Researcher: The target is a phytanoyl-CoA dioxygenase from Pseudomonadota: MAAMAARLMGSETARIFHDHVLVKEPGNTVVTPWHHDQPYYLVDGEQSVSFWVTVDPVPRDRSVEYIATSHRWGKTFRPKRFDGTDLYPDDSTEFVPDIDKQRDQFDIRGWEMQPGDAVAFHFRTLHGAPANNSTTRRRVTSIRWVGDDARFIRRNAKTSPDFPGLEFTDGAPFQGEEFPVLYPKPTITRGNV

The starting design is an 81-residue minibinder: RDLFLGGLRAFLVEEEEDGERVVWLAVAMDADDPAITLLARKPDPTRAERADALIDRLARLLPDVDRAEIEREVREAVARQ

The two are predicted to dock like this:
């Protein structure tokens, strides 16, 4: 995966930003609104890719959908509903367009997914998902990568994922033991001397 | 290396993971915005079994692309490995 991430980013290195397992329980009727993730991350840069690896089968009509080229639109969007601080005065308060009322205006991609299939997408790619009304649990492994141009950025709002106790300088090159470089493969031998 | 499937760019990457060879396939959403299907290869498949598995998954994932085109491109790419 690390080599593929580097290739997709056009980067000499692939550094882990975050990984975790996502679980949607059966009967969950909540729709995932159209959004992108970059504004919630403490990392910035053009070289980024998220891998969403399917663990449980997903039919096309319940799959995550992505808008092709949306990472290059040059705007930060919020979903139609938000909570917490009512306003973000210096950030775009613009909601994502109503994609579902005008689907033919967008290059929307989505796939039926089998275990081991994955989608890779940029941190600024708009995506959304219908409610999971299936009787089966849906598990996804999320693995997020950044490349050579990655840098820390201080956000005006709470980040997700959160890194309690992490100290960093705004705009500094992205680094730390929390974010290991996995491509090129480490060549350090850990044997006894 | 690079494949073209109905105007989409795709490419193969081979990696070694835990002492096993793994083949990844990536399919771009367009020329500059890769959106990808990843295919994990079973250990020690024949070249033909590898190609067949990739073709079947791609045909399911890209229903608007002609299967004959997928077969031709995948078999050629696997043969170059």
């Amino acid at each position: 995966m690390a080599a593929m991430a580097a290739r997709l980013m056009g980067s000499e290195t692939a550094r882990i930003f975050h990984d975790h397992v996502l679980v949607k329980e059966p009967g969950n009727t909540v729709v995932t609104p159209w959004h992108h993730d970059q504004p919630y991350y403490l990392v910035d840069g053009e070289q980024s890719v998220s891998f969403w690896v399917t663990v449980d089968p997903v039919p096309r009509d319940r799959s995550v959908e992505y808008i092709a080229t949306s990472h290059r639109w040059g705007k930060t969007f919020r979903p139609k509903r938000f909570d917490g601080t009512d306003l973000y005065p210096d950030d775009s308060t613009e909601f994502v367009p109503d994609i579902d009322k005008q689907r033919d205006q967008f290059d929307i991609r989505g796939w039926e997914m089998q275990p081991g299939d994955a989608v890779a997408f940029h941190f600024r790619t708009l995506h959304g998902a219908p409610a999971n009304n299936s009787t089966t649990r849906r598990r996804v492994t999320s693995i997020r990568w950044v490349g050579d141009d990655a840098r820390f950025i201080r956000r005006n709002a709470k980040t997700s994922p959160d890194f309690p106790g992490l100290e960093f300088t705004d705009g500094a090159p992205f680094q730390g033991e929390e974010f290991p470089v996995l491509y090129p493969k480490p060549t350090i031998t850990r044997g006894n001397v | 290396r690079d494949l073209f499937l109905g105007g989409l760019r795709a490419f193969l990457v081979e990696e070694e993971e835990d002492g096993e060879r793994v083949v990844w396939l990536a399919v771009a959403m367009d020329a500059d915005d890769p959106a990808i299907t990843l295919l994990a290869r079973k250990p020690d498949p024949t070249r033909a079994e590898r190609a067949d598995a990739l073709i079947d998954r791609l045909a399911r994932l890209l229903p608007d692309v002609d299967r004959a085109e997928i077969e031709r491109e995948v078999r050629e790419a696997v043969a170059r490995q």

How does it sit?

Modeller: All structures and binding changes here are computed, and none is confirmed by measurement. The binder's second strand lies along the target's N-terminus, with Phe11 and Val13 against target Met4 and Glu15 hydrogen bonding to the backbone of target Met1. Binder Asp2, Asp30 and Arg57 form salt bridges with target Arg7, Arg72 and Asp117, respectively.

Researcher: Take R1S+A26G. Binder Arg1, in a loop, sits near the like-charged target Arg7, and Ala26, on the third strand, rests on target Met4. How would you describe the impact on binding?

Modeller: Strongly positive, by prediction, and this becomes the baseline. Ser1 has no lasting contact and Gly26 only grazes Met4, while binder Asp33 and Ala35 gain hydrogen bonds to target His71 and His122. Less repulsion and a closer fit could both contribute, but the mutations can't be judged separately.

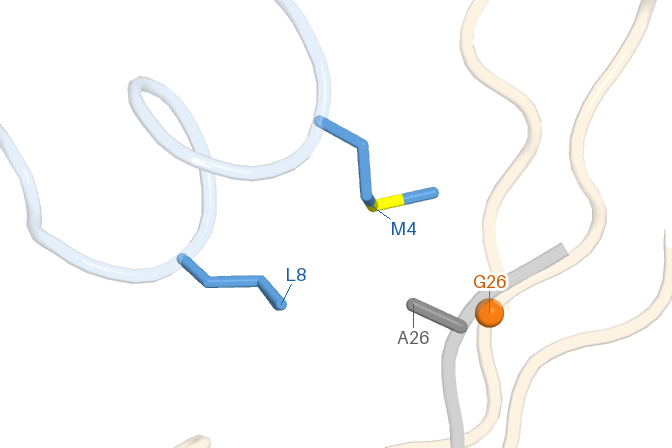
A26G beside target Met4 and Leu8, with the old side chain gray, the new one orange and target residues blue. Here and below, any dashes link polar atoms that lie close in one sampled model; only those that persist from model to model count as bonds in the text.

Researcher: Binder Phe11 lies against target Met4, Arg7 and Leu8. Is the F11D variant an upgrade or a downgrade?

Modeller: A large predicted downgrade, with no reliable placement of the binder. Aspartate might seem a partner for Arg7, but this largely greasy patch probably needs the ring's broad nonpolar surface.

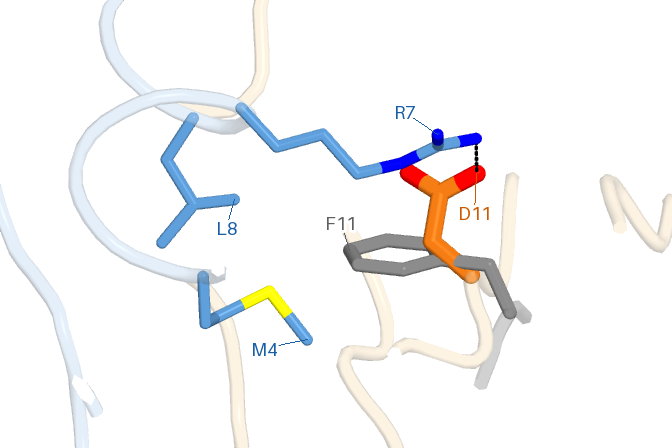
F11D with target Met4, Arg7 and Leu8.

Researcher: In the baseline, the binder's loop residue Met29 leans on target Trp111. What's the verdict on M29Q?

Modeller: Favourable: predicted binding improves, and Gln29 is carried forward. It leans on Trp111 too, so the contacts don't explain the gain.

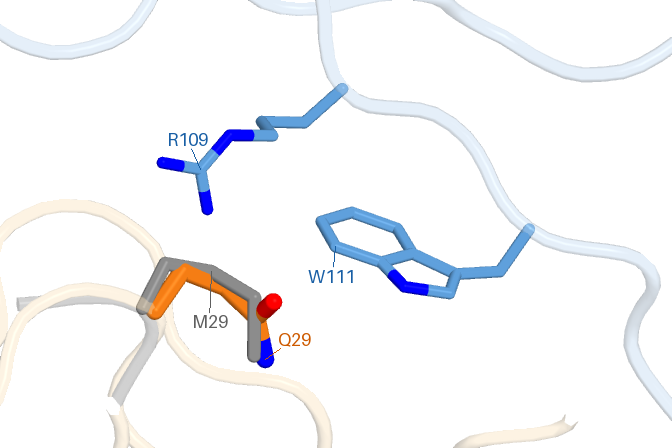
M29Q with target Arg109 and Trp111.

Researcher: Binder Glu16, on the second strand, forms a salt bridge with target Lys185. What does E16D do to affinity?

Modeller: It lowers predicted affinity sharply, and no dependable pose emerges. Aspartate keeps the charge but is one carbon shorter, so it may fail to reach the lysine.

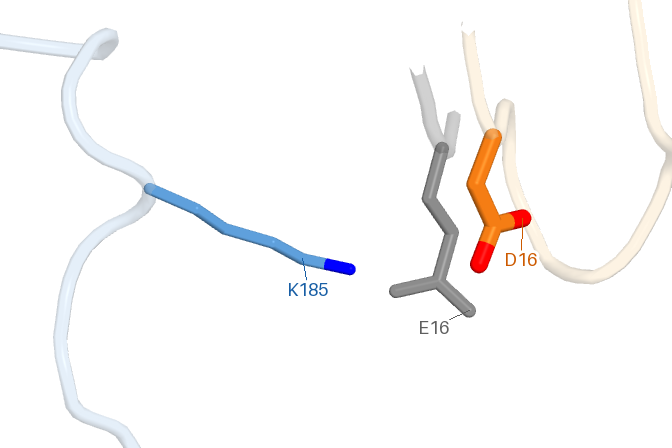
E16D with target Lys185.

Researcher: Evaluate F11I+D33P. Binder Phe11 covers target Met4, Arg7 and Leu8, and Asp33, in a loop, hydrogen bonds to target His71.

Modeller: Predicted affinity decreases greatly. Ile11 reaches Met4 and Arg7 but misses Leu8, and Pro33 rests on His71 without the hydrogen bond. Binder Ile36 also leaves target Ala68 and Thr125. Either the smaller side chain or the stiffer loop could be responsible.

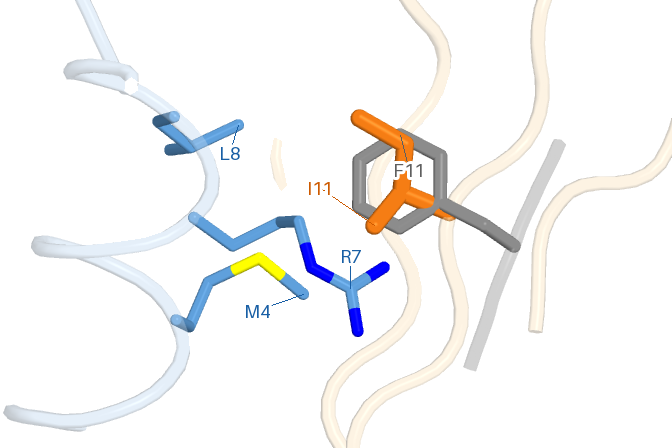
F11I with target Met4, Arg7 and Leu8.

Researcher: Binder Glu15 hydrogen bonds to the backbone of target Met1, Ala2 and Ala3, while Leu61, in the first helix, brushes target Trp111 and Asp117. Does E15D+L61K leave affinity intact?

Modeller: No, computed affinity drops steeply, and the binder's position becomes uncertain. Aspartate may be too short for those backbone groups, and lysine may disturb the helix's packing. Their effects aren't separated.

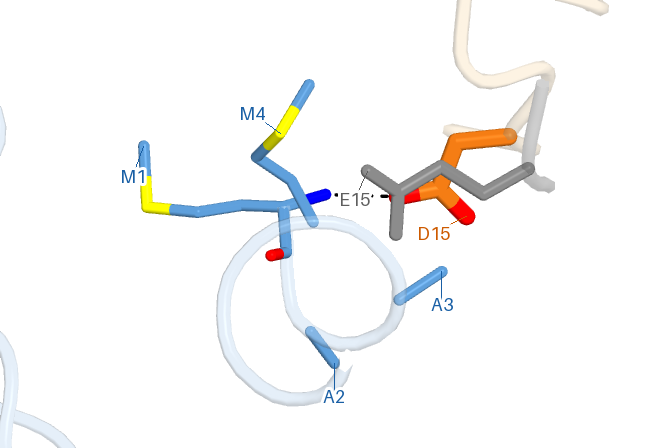
E15D with target Met1, Ala2, Ala3 and Met4.

Researcher: Binder Leu38, on the fourth strand, sits against target Trp111. What is the impact of L38M?

Modeller: Very negative, most likely. Met38 touches Trp111 and Asp117, and binder Arg57 and Arg60 gain salt bridges to target Asp117 and Glu112. But binder Phe11, Val13 and Glu15 each lose contact with part of the target's N-terminal helix. The longer, unbranched side chain may alter how the binder seats.

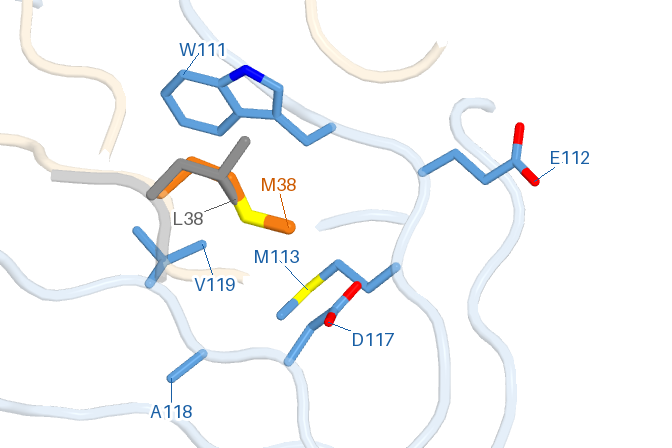
L38M with target Trp111, Glu112, Met113, Asp117, Ala118 and Val119.

Researcher: Binder Gln29 rests on target Trp111. Is Q29F an upgrade or a downgrade?

Modeller: Neither; it's modelled as a sideways move, so Gln29 stays. Phe29 also rests on Trp111, and binder Arg57 replaces Arg60 as the partner of target Asp117. With glutamine matching phenylalanine and beating methionine, greasiness doesn't appear to decide this position.

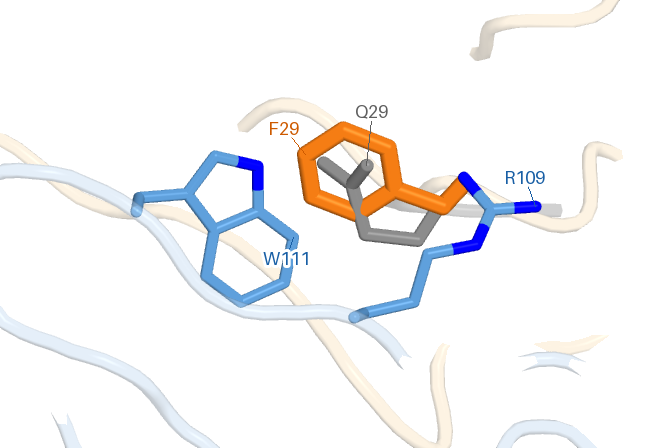
Q29F with target Arg109 and Trp111.

Researcher: Back to binder Glu15, which bonds to the backbone of target Met1 through Ala3. What's the verdict on E15Q?

Modeller: Unfavourable, with much weaker predicted binding. Gln15 keeps only the bond to Met1. It has glutamate's length, so charge probably matters: a carboxylate suits the exposed NH groups and partial positive charge at the start of a helix.

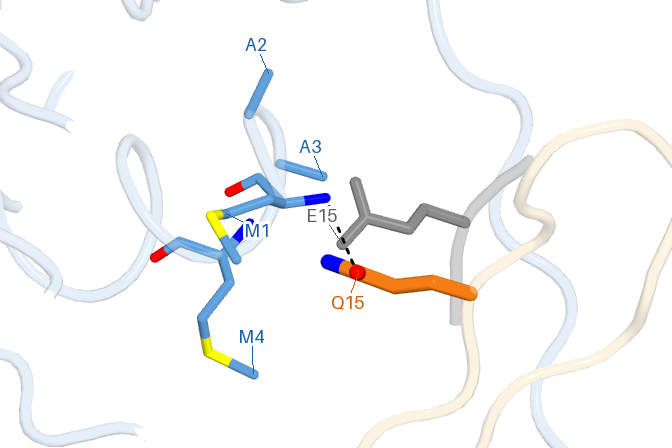
E15Q with target Met1, Ala2, Ala3 and Met4.

Researcher: Binder Ala77, in the second helix, has no persistent contact with the target. What does A77F do to affinity?

Modeller: It raises predicted affinity, and Phe77 joins the baseline. The ring doesn't engage the target either. Elsewhere, binder Leu38 meets target Met113, Arg41 forms a backbone hydrogen bond with target Gly116, and Arg57 takes over target Asp117 from Arg60. The effect is presumably indirect, perhaps through packing within the binder.

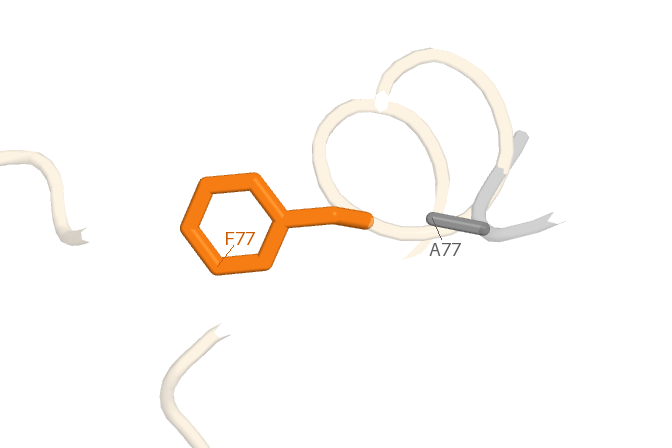
A77F, with no target residue near enough to draw.

Researcher: Evaluate I36G+L39F, on the binder's fourth strand. Ile36 touches target Ala68, Trp111 and Thr125. Leu39 nestles among target Met4, Phe51, Ala118 and Ala120, and pairs backbones with Ala118.

Modeller: Expected affinity decreases substantially. Gly36 gains backbone hydrogen bonds to target Tyr66 and Ala120 but has no side chain to pack. Phe39 keeps the pairing and loses its contact with Ala120. An empty space at 36, crowding at 39, or both could explain it.

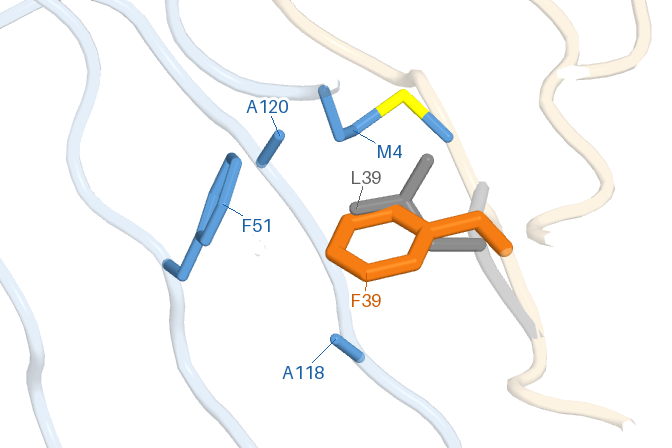
L39F with target Met4, Phe51, Ala118 and Ala120.

Researcher: Binder Arg57, in the first helix, has that salt bridge with target Asp117. Does R57I leave affinity intact?

Modeller: Yes, predicted affinity is about the same, and the baseline keeps Arg57. Ile57 makes no regular target contact, and the bond from binder Arg41 to target Gly116 goes too. Neither interaction seems essential.

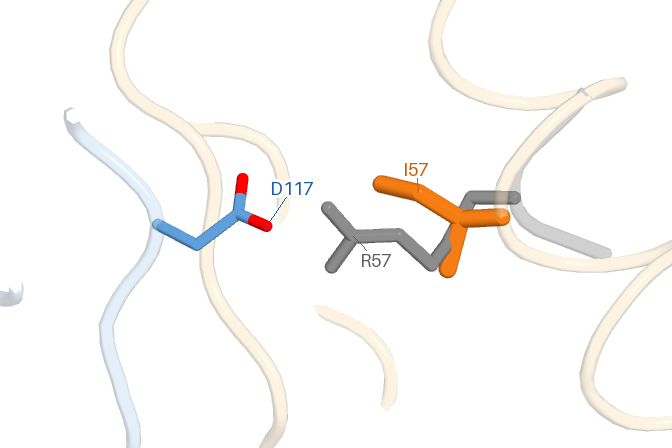
R57I with target Asp117.

Researcher: How would you describe the impact of R41P+R57E? Binder Arg41, on the fourth strand, pairs backbones with target Gly116, and Arg57 bridges to target Asp117.

Modeller: Heavily negative in the prediction. The binder shifts, Pro41 makes no stable contact, and Glu57 sits near the like-charged Asp117. Binder Glu17 and Asp33 lose their bonds to target Met1 and His71. Charge repulsion and proline's disruption of a strand are both plausible causes.

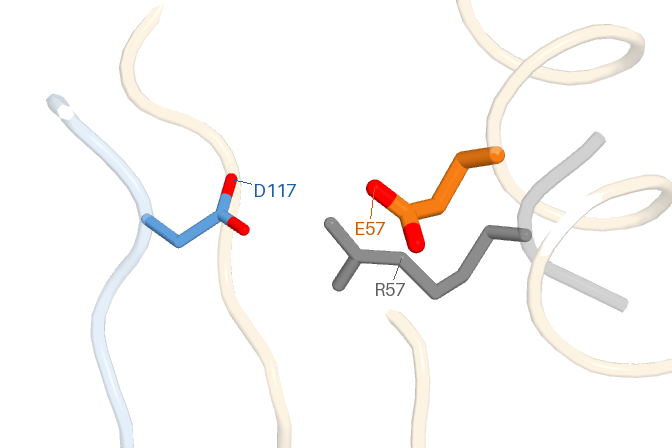
R57E with target Asp117.

Researcher: Binder Glu15 now bonds to the target backbone from Met1 through Met4. Is E15V an upgrade or a downgrade?

Modeller: A predicted downgrade. Val15 just skims target Ala3, and binder Val13 and Leu38 lose target Ala3 and Met113. Valine's side chain can't accept hydrogen bonds, which likely explains the loss, though not why it is milder than with glutamine on the earlier baseline.

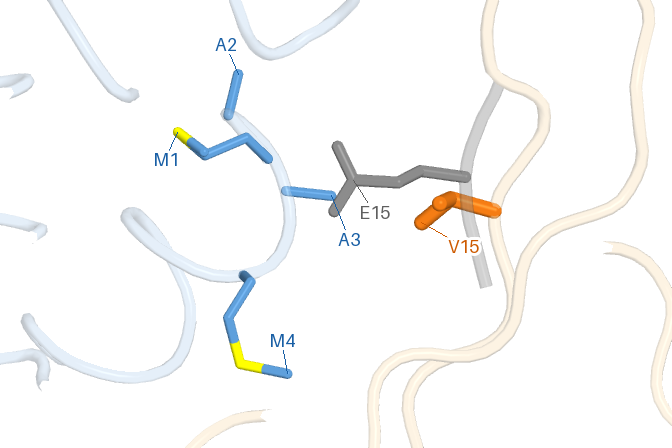
E15V with target Met1, Ala2, Ala3 and Met4.

Researcher: What's the verdict on R41D? Binder Arg41 meets target Gly116 through its backbone.

Modeller: Unfavourable, with far weaker modelled binding. The pose moves, Asp41 holds no target contact, and binder Val13, Glu15 and Trp24 lose some grip on the N-terminal helix. R57I sheds the Gly116 bond harmlessly, so that loss alone is an unlikely cause. Aspartate, like proline, is a poor strand former, and its charge may be unwelcome near target Asp117.

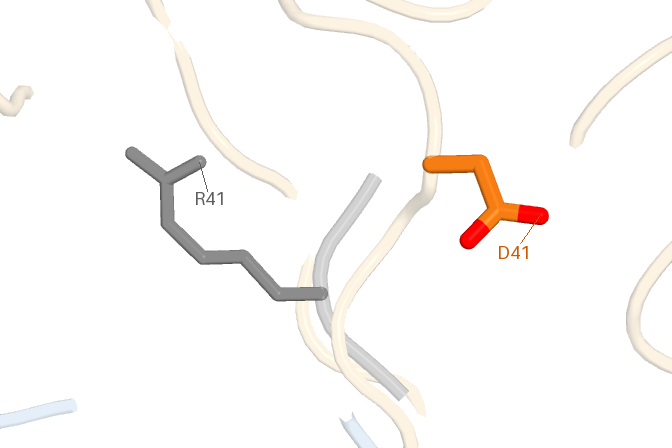
R41D with the old binder laid onto the new pose and no target residue near enough to draw.

Researcher: Binder Glu17, on the second strand, hydrogen bonds to the backbone of target Met1. What does E17M do to affinity?

Modeller: It lowers it, according to the prediction. Met17 hardly reaches Met1, and binder Glu15 loses its bonds to target Ala3 and Met4. The two glutamates may work together to hold the target's N-terminus.

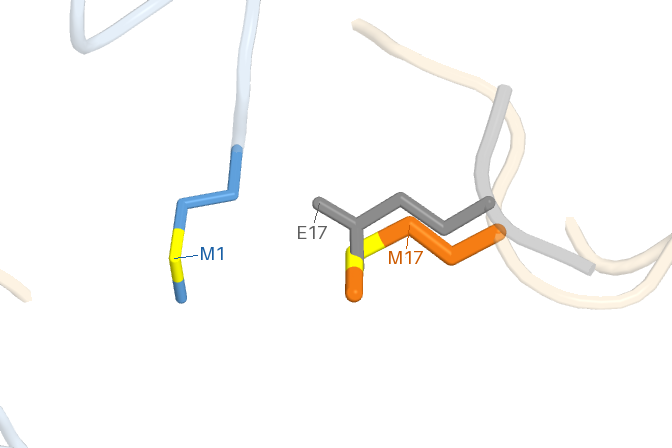
E17M with target Met1.

Researcher: Evaluate Q29F+R72A. Binder Gln29 lies on target Trp111, and the binder's own Arg72, in its second helix, has no sustained target contact.

Modeller: Computed affinity decreases. Phe29 touches target Arg109 and Trp111, Ala72 stays clear of the target, and binder Arg41 loses its bond to target Gly116. Q29F alone is neutral on an earlier baseline, which points tentatively to R72A, perhaps acting through the binder's fold.

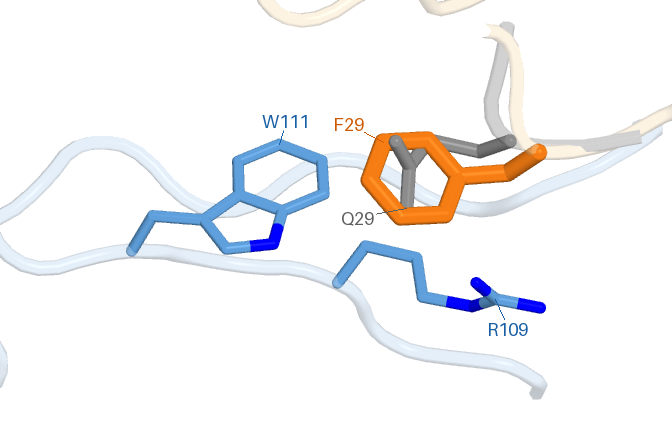
Q29F with target Arg109 and Trp111.

Researcher: Which design comes out best overall?

Modeller: The one carrying R1S+A26G+M29Q+A77F, which has a confidently modelled interface and is predicted to bind far better than the start: SDLFLGGLRAFLVEEEEDGERVVWLGVAQDADDPAITLLARKPDPTRAERADALIDRLARLLPDVDRAEIEREVREFVARQ

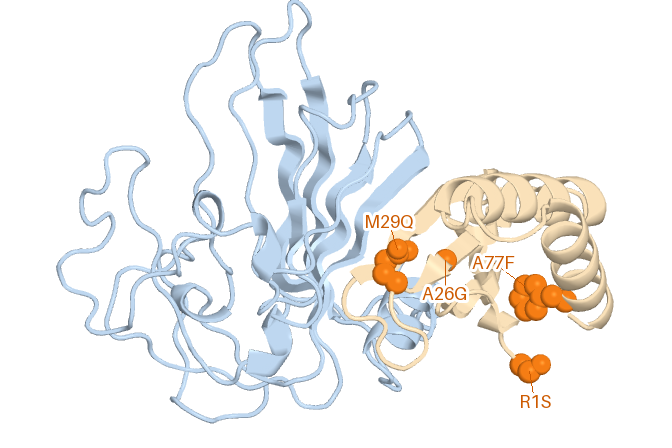
The final complex, with the target pale blue, the binder pale orange and the side chains that differ from the start as orange spheres.

Researcher: What does this target want from a binder?

Modeller: The predictions favour a close hold on its N-terminal helix: a large nonpolar side chain like Phe11 over target Met4, Arg7 and Leu8, and glutamates at binder positions 15 and 17 for the exposed backbone. They also favour a full-length glutamate at 16 for target Lys185.

In the best model, the binder's fourth strand pairs with the target's strand at Ala118 and Ala120, using branched nonpolar side chains: Ile36 and Leu38 against target Trp111, and Leu39 against target Met4 and Phe51. Binder position 29 takes glutamine or phenylalanine, and the Arg57 salt bridge looks optional. Serine at 1 with glycine at 26 is favoured as a pair, as is phenylalanine at 77, away from the interface.

The predictions argue against shortening or neutralising those glutamates, shrinking Phe11, reshaping the fourth strand's side chains, and adding negative charge near target Asp117.